User: The target is the DUF7344 domain-containing protein from Haloprofundus.

Target sequence: MAQKSNTEAVTTSRLLSSQRRVHALLALREAEAAMTLPVLVYETALREVDSPSDVTEDHLERVEITLRHVHLPKLAEFEVIRHDPDDERVSLTDDVETLESIIEAVF

Starting minibinder: MNRRRRIFLRYLRIFYSLLNYFFRSGLISRRTYLRNIRIGRDLNEEFDEGIDDEDDADSLIAFVASLIAAFLPLGDDSLDAARRAAA

Here is the predicted structure of the unmutated complex.
């Protein structure tokens, strides 16, 4: 049974403060499998535009920089994803309690 | 966020000053110089448009600091020159 505490609500709010971080989480949930970083970057960028043709190389570069240096580190710190820095594969954690709190807030 | 934006811009100016110094000194190639100029542009755009959270802003500031630190093995004079140029 997952029950939101004040601490969990604050943690969830901090993770949801970035639309890009939420889009990355949605992409990982939809895939239901590990992704390489380039694939996650594209899937995240795709969710930020109205049409796939609006995804540019400059857009992909900006998504990659922030995913690599801001968003994925934070998601891994809060144990929402698994991300090996050497193995550029990313997946949602198997921790049901942590993931359930985020799923209810985002998904 | 105004204080963090000022700190970010100061670090970014130091980064650019180091890039210019190393390029003019022949220590980095033109390709390396142009790539890092683009990285700085991307970071500035994301700080202005994509970052609302103080923790996320701190993460970008830390990344720029790491870019600056990458120049430290190349000499103390380079950092002092960059700091004077960024002032």
């Amino acid at each position: 049974m997952a029950q939101k505490s004040n601490t969990e609500a604050v943690t969830t709010s901090r993770l949801l403060s970035s639309q890009r971080r939420v889009h990355a989480l949605l992409a990982l949930r939809e895939a239901e499998a590990a992704m390489t970083l380039p694939v996650l970057v594209y899937e995240t960028a795709l969710r930020e535009v109205d049409s796939p043709s609006d995804v540019t190389e400059d857009h992909l570069e900006r998504v990659e920089i922030t995913l690599r240096h801001v968003h994925l580190p934070k998601l891994a710190e809060f144990e929402v994803i698994r991300h090996d820095p050497d193995d550029e594969r990313v997946s949602l954690t198997d921790d049901v309690e942590t993931l359930e709190s985020i799923i209810e807030a985002v998904f | 966020m105004n204080r963090r934006r000022r700190i970010f811009l100061r670090y970014l100016r130091i980064f650019y000053s180091l890039l210019n110094y190393f390029f003019r000194s022949g220590l980095i190639s033109r390709r390396t110089y142009l790539r890092n100029i683009r990285i700085g542009r991307d970071l500035n755009e994301e700080f202005d448009e994509g970052i609302d959270d103080e923790d996320d802003a701190d993460s970008l500031i830390a990344f720029v600091a790491s870019l600056i630190a990458a120049f430290l093995p190349l000499g103390d004079d380079s950092l002092d020159a960059a700091r004077r140029a960024a002032a």

All structures and changes in binding discussed here are computed predictions, not measurements.

What happens with the binder mutations D42->E and D55->H?

Reply: They are predicted to destabilize the complex severely, so the starting sequence remains the working design. Binder D42 in helix 2 rests against target R62, close to the like charge of target E61, and glutamate keeps that charge. In helix 3, histidine replaces the aspartate that forms a salt bridge with target R14. The variant cannot be placed reliably, so its contacts are unknown.

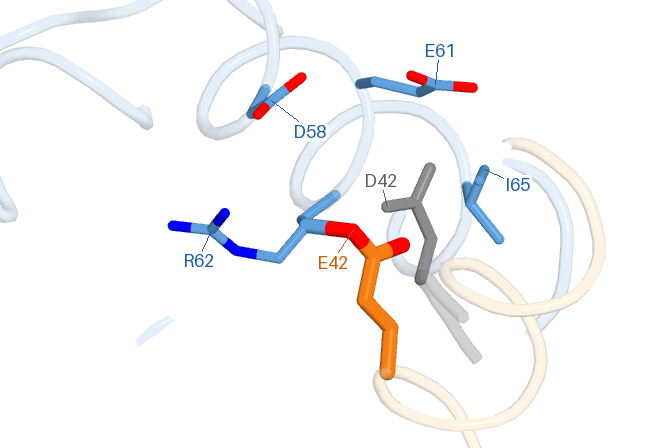
Binder D42->E near target D58, E61, R62 and I65, with the old side chain gray, the new one orange and target residues blue. Only one of the repeated predictions is pictured each time, with dashes for its possible hydrogen bonds; the text goes by what most predictions agree on, which may be fewer bonds.

User: What about D42->E with E46->W?

Reply: This design ranks far lower and is dropped. Binder E46 in helix 2 forms salt bridges with target R20 and R62 and lies against target T66. No dependable binding mode emerges for the variant. Tryptophan cannot supply the charge those arginines pair with, though the mutation at 42 may also contribute.

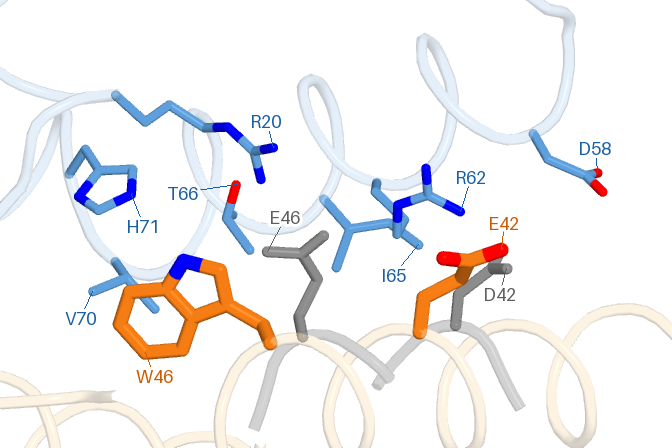
Binder E46->W and D42->E near target R20, D58, R62 and T66.

User: How do R41->K, E46->V and D53->L fare?

Reply: They are predicted to be strongly deleterious. Binder R41 only grazes target D58, but loop residue D53 hydrogen-bonds to target S17 and pairs with target K74. Making both D53 and E46 hydrophobic plausibly removes important charge pairing, although the new arrangement is too uncertain to inspect.

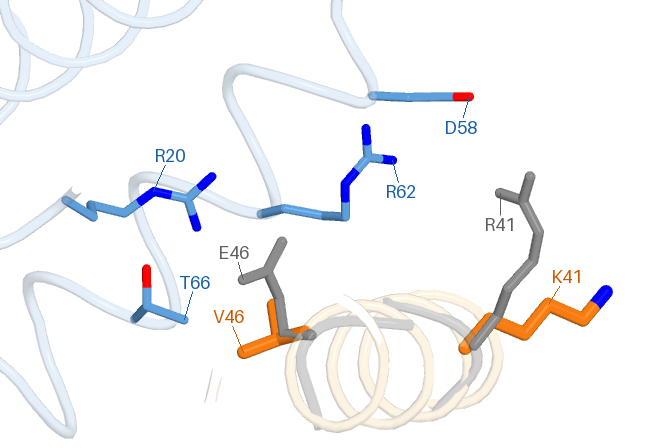
Binder E46->V and R41->K beside target R20, D58, R62 and T66.

User: And D42->N with F63->Y?

Reply: This pair is predicted to stabilize the complex greatly, and it becomes the working design. Asparagine keeps aspartate's size, sheds the negative charge beside target E61, and hydrogen-bonds to target D58, E61 and R62. In helix 3, binder Y63 keeps phenylalanine's contact with target H69 and also reaches target I65, while binder L43 largely loses touch with that residue. Trading repulsion for hydrogen bonds is a likely explanation, but neither mutation is tested alone.

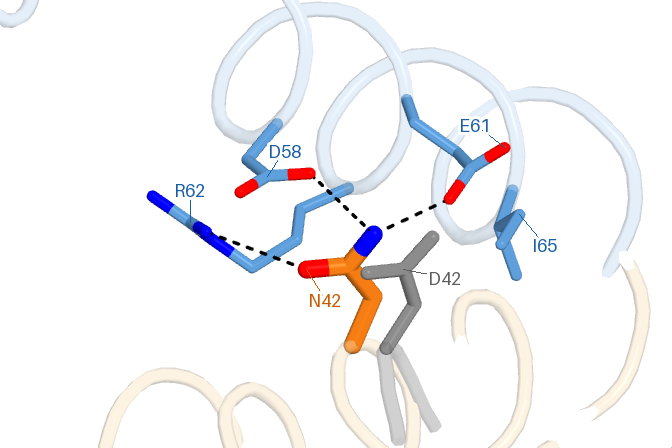
Binder D42->N among target D58, E61, R62 and I65.

User: What do N42->R, E46->L and D53->S do?

Reply: The result is far inferior to the working design by the score, and is not kept. A long, positive side chain replaces the compact binder N42 next to target R62, and the acids that pair with target R20, R62 and K74 are removed. Charge mismatch is a reasonable guess, with no trustworthy placement to confirm it.

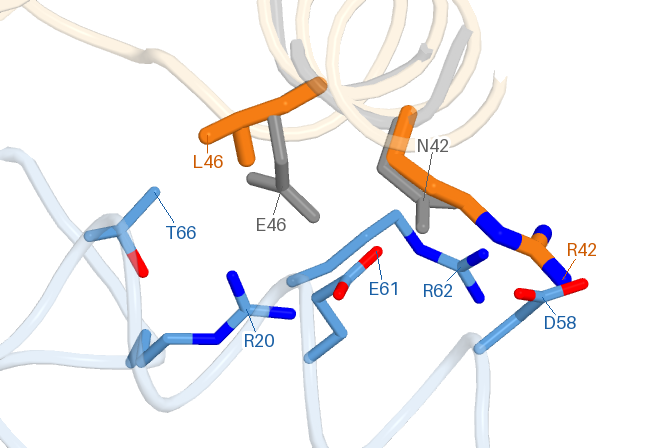
Binder N42->R and E46->L, overlaid on the earlier design's pose, near target R20, E61 and R62.

User: What about E45->D and E46->Q?

Reply: The design ranks much lower. Binder Q46 still hydrogen-bonds to target R20 and touches target T66, but the salt bridges are gone. The shorter binder D45 scarcely reaches target R62, and binder N42 loses its hydrogen bond to target D58. Since glutamine nearly matches glutamate in shape, this suggests that charge matters at 46.

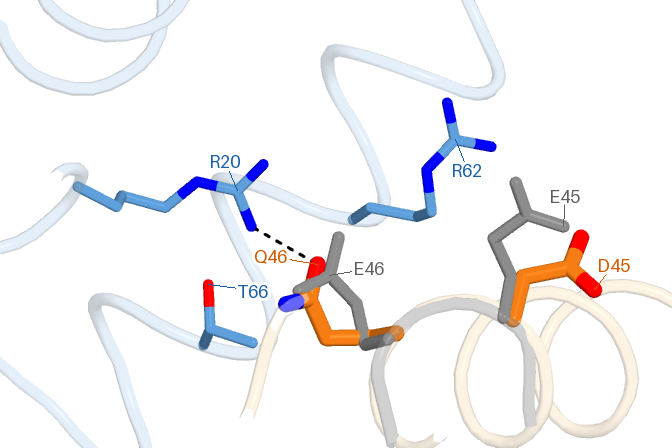
Binder E46->Q and E45->D with target R20, R62 and T66.

User: And L43->K, E45->Q and D53->E?

Reply: Together they are predicted to be highly deleterious. Lysine puts a charge where binder L43 brushes the hydrophobic target I65, and glutamine removes an acid beside target R62. Binder E53 keeps its charge but may be too long for the site by target S17 and K74. The variant's position is unresolved, so these remain inferences.

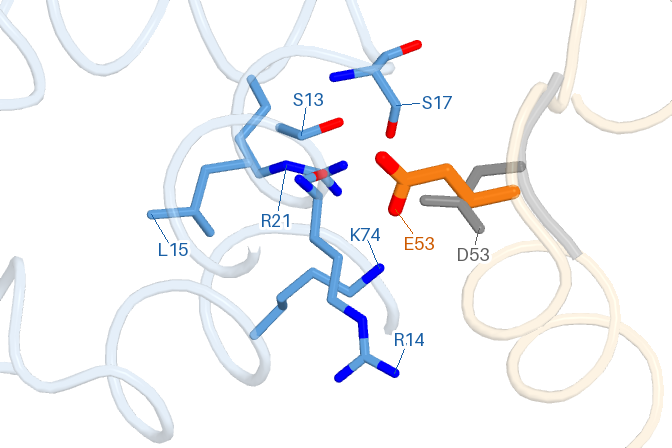
Binder D53->E, overlaid on the earlier design's pose, near target R14, S17, R21 and K74.

User: How do I39->T, E45->Y and S59->A compare?

Reply: This design ranks higher, and all three mutations join the working design. Binder I39 in helix 2 only skims target E61 and I65, whereas threonine hydrogen-bonds to that glutamate. Binder Y45 still lies against target R62, and binder A59 against target V70, a nonpolar neighbor that may suit alanine better than serine. Binder R38 also gains salt bridges with target E57 and D58. The benefit belongs to the set as a whole.

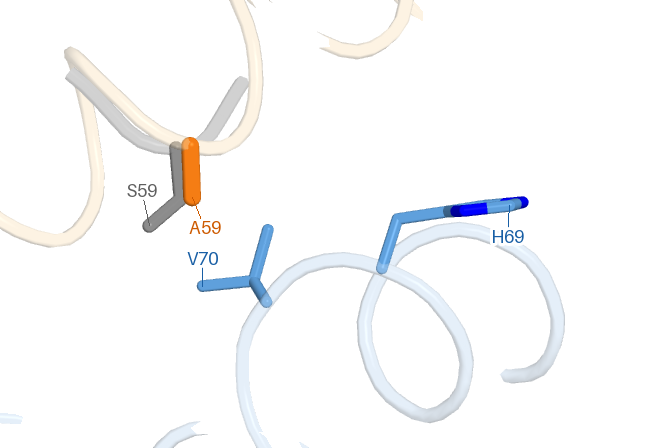
Binder S59->A beside target H69 and V70.

User: What follows from N42->Y, D56->W and A59->N?

Reply: A large destabilization is predicted, so the working design stands. Binder D56 in helix 3 bridges to target R21 and K74, which tryptophan cannot do. Tyrosine may be too bulky for the hydrogen-bonding site of binder N42, and asparagine puts a polar group by target V70. The prediction settles on no clear complex in which to check this.

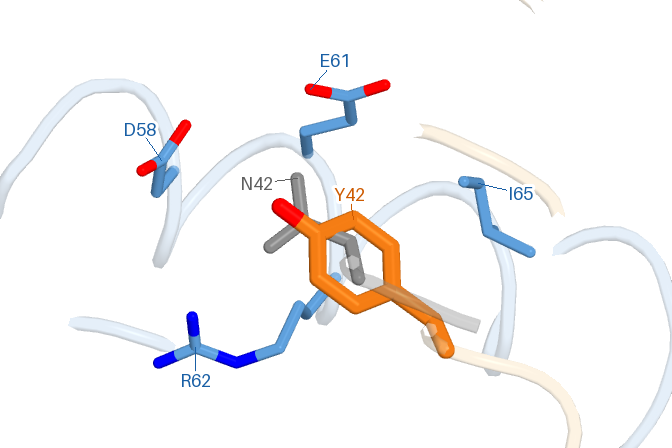
Binder N42->Y among target D58, E61, R62 and I65.

User: And E46->V, D55->H and A59->L?

Reply: The design is inferior by the score. Binder V46 touches target R62 and T66 but makes no salt bridges, and binder H55 trades the pairing with target R14 for glancing contact with target K74 and E77. Binder L59 still meets target V70. Although binder N42 gains contact with target E61, binder D53 loses its hydrogen bond to target S17, D56 its bridge to target R21, and Y63 its contact with target I65.

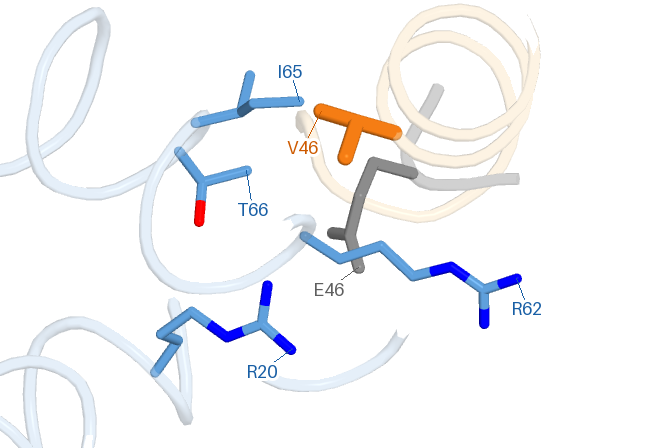
Binder E46->V near target R20, R62, I65 and T66.

User: What about D53->I, D55->S and Y63->W?

Reply: These rank far below the working design. Binder W63 adds a hydrogen bond to target H69, S55 makes one to target K74, and I53 leans on target S17. However, the salt bridges from 53 and 55 vanish and the binder shifts, with R38 losing its bridge to target E57 and N42 its hydrogen bond to target R62. The new bonds apparently do not repay those losses.

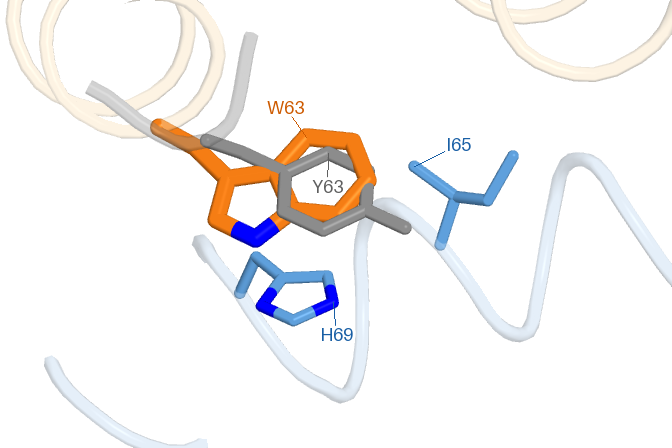
Binder Y63->W beside target I65 and H69.

User: What do I7->R and A70->R do?

Reply: They are predicted to be neutral and are not carried forward. Binder positions 7 in helix 1 and 70 in helix 3 make no lasting target contact before or after, which probably explains the tolerance.

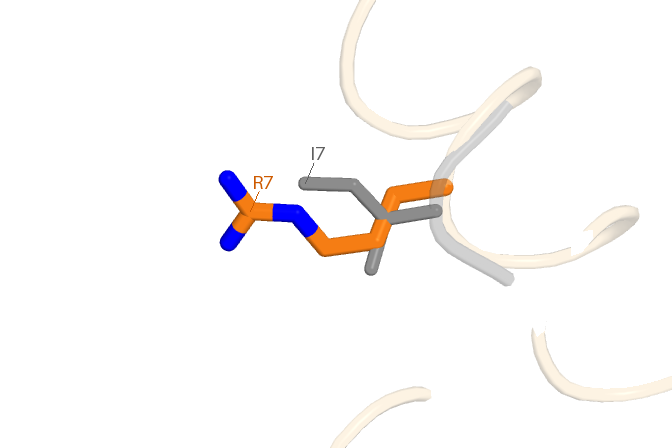
Binder I7->R, with no target residue close enough to draw.

User: And E46->D with D55->L?

Reply: This pair is predicted to destabilize the complex sharply. Aspartate keeps the charge at 46 but may fall short of target R20 and R62, while leucine cannot form the salt bridge with target R14. The modelled placement is unreliable, and the two effects cannot be separated.

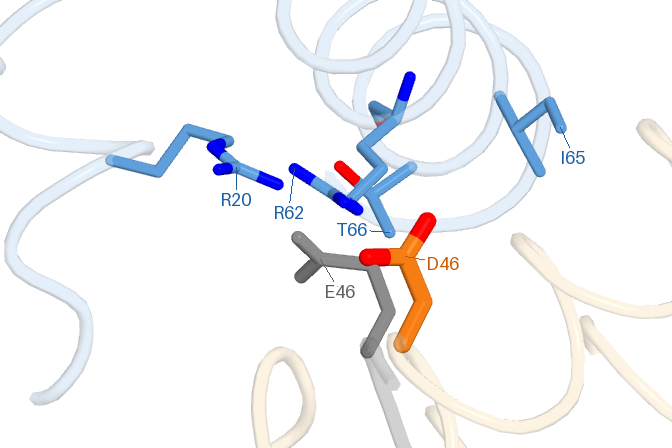
Binder E46->D near target R20, R62, I65 and T66.

User: How about N42->F, E46->Y and L60->M?

Reply: By the score, this design is much inferior. Binder F42 lies against target D58, E61 and R62 without asparagine's hydrogen bonds, and binder Y46 keeps only the contact with target T66. Binder M60 meets target V70 as leucine does, while binder Y45 loses target R62. Binder E49 takes over the salt bridges to target R20 and R62, but that seems insufficient.

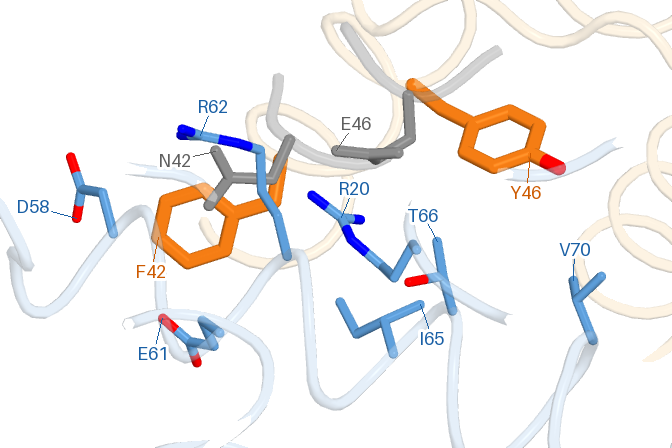
Binder N42->F and E46->Y with target R20, D58, E61, R62 and T66.

User: What happens with Y45->T, D52->E and D55->F?

Reply: The predicted effect is strongly deleterious. Binder T45 still touches target R62, and loop residue E52 goes from grazing target S17 to resting against target S17 and S18. Binder F55 sits against target R14 but cannot form a salt bridge with it. That is the clearest loss, though it is not isolated.

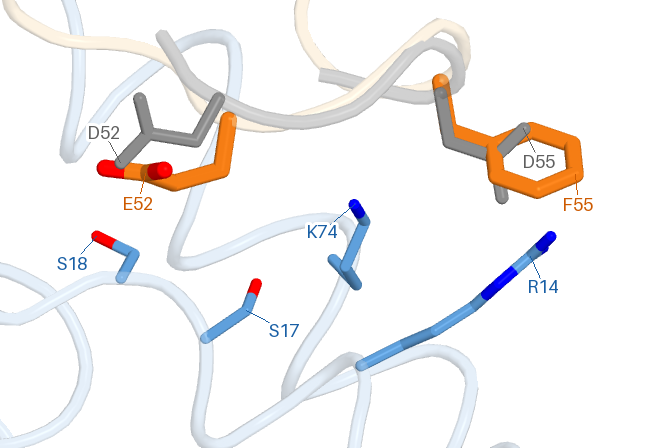
Binder D55->F and D52->E near target R14, S17, S18 and K74.

User: And L9->A with F15->Y?

Reply: The design ranks about level with the working design, which is retained. Both positions lie in binder helix 1, and neither the old nor the new side chains engage the target consistently.

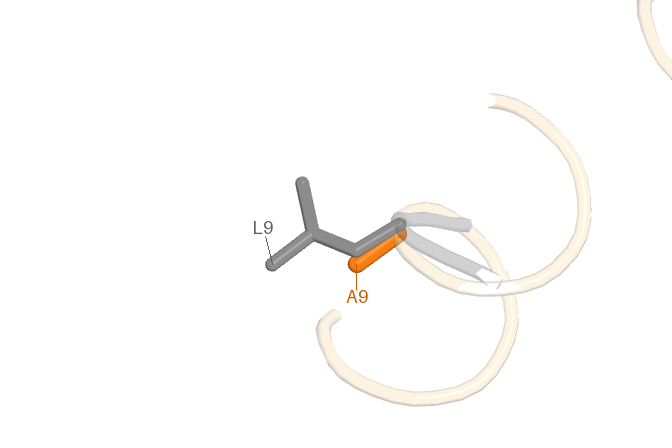
Binder L9->A, with no target residue near enough to show.

User: What about Y16->F, N20->D and A81->L?

Reply: These are predicted to be neutral and are not adopted. Binder positions 16 and 20 in helix 1 and 81 in helix 4 lack persistent target contacts in either version, so even the added charge finds no steady partner.

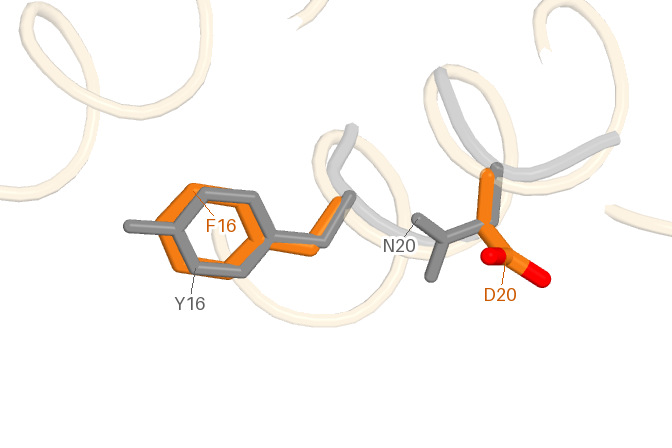
Binder Y16->F and N20->D, with no target residue within drawing range.

User: How do R38->Q, N42->H and D56->P fare?

Reply: They rank far lower and are discarded. Glutamine lacks the charge that pairs binder R38 with target E57 and D58, and histidine may not reproduce the hydrogen bonds of binder N42. Proline removes the acid facing target R21 and K74 and could disturb helix 3. Without a credible arrangement for the variant, the cause stays uncertain.

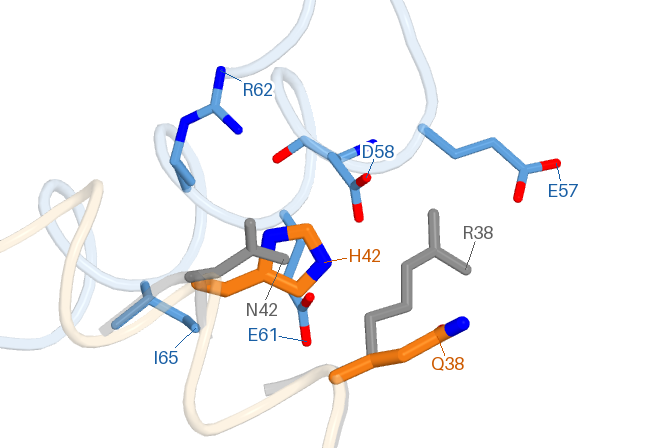
Binder N42->H and R38->Q, overlaid on the earlier design's pose, near target E57, D58, E61 and R62.

User: Which design is best overall, and what does this target want from a binder?

Reply: The best carries I39->T, D42->N, E45->Y, S59->A and F63->Y. It ranks far higher than the start, and its interface is predicted with confidence.

Final sequence: MNRRRRIFLRYLRIFYSLLNYFFRSGLISRRTYLRNIRTGRNLNYEFDEGIDDEDDADALIAYVASLIAAFLPLGDDSLDAARRAAA

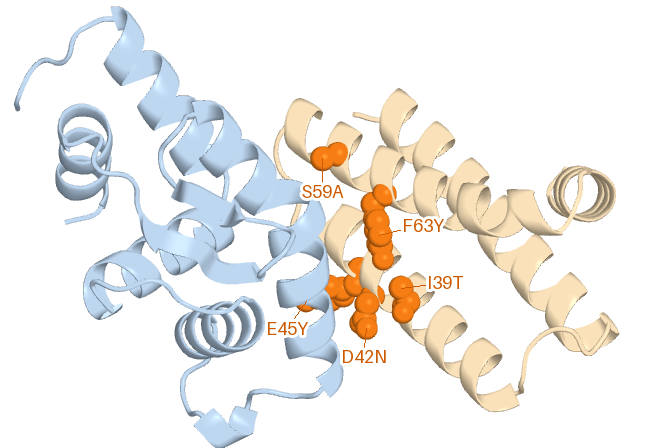
The whole final complex, with the target pale blue, the binder pale orange and side chains that differ from the start as orange spheres.

The predictions favor binder acids facing the target's basic residues: E46 for target R20 and R62, D53 for target K74, D55 for target R14, and D56 for target R21 and K74. Facing the target's acidic E57, D58 and E61, they favor a positive R38 and small, neutral hydrogen-bonding side chains, T39 and N42. Binder Y45 lies along target R62, nonpolar A59 and L60 cover target V70, and aromatic Y63 meets target I65 and H69.

They disfavor an acid or a bulky side chain at binder position 42, and any tested replacement at 46, 53, 55 or 56, including acids of different length at 46 and 53. Because the mutations come in groups, these preferences are inferred from recurring patterns. The tested changes away from the interface make little predicted difference, so the priority is to keep the salt bridges and match charge and size around them.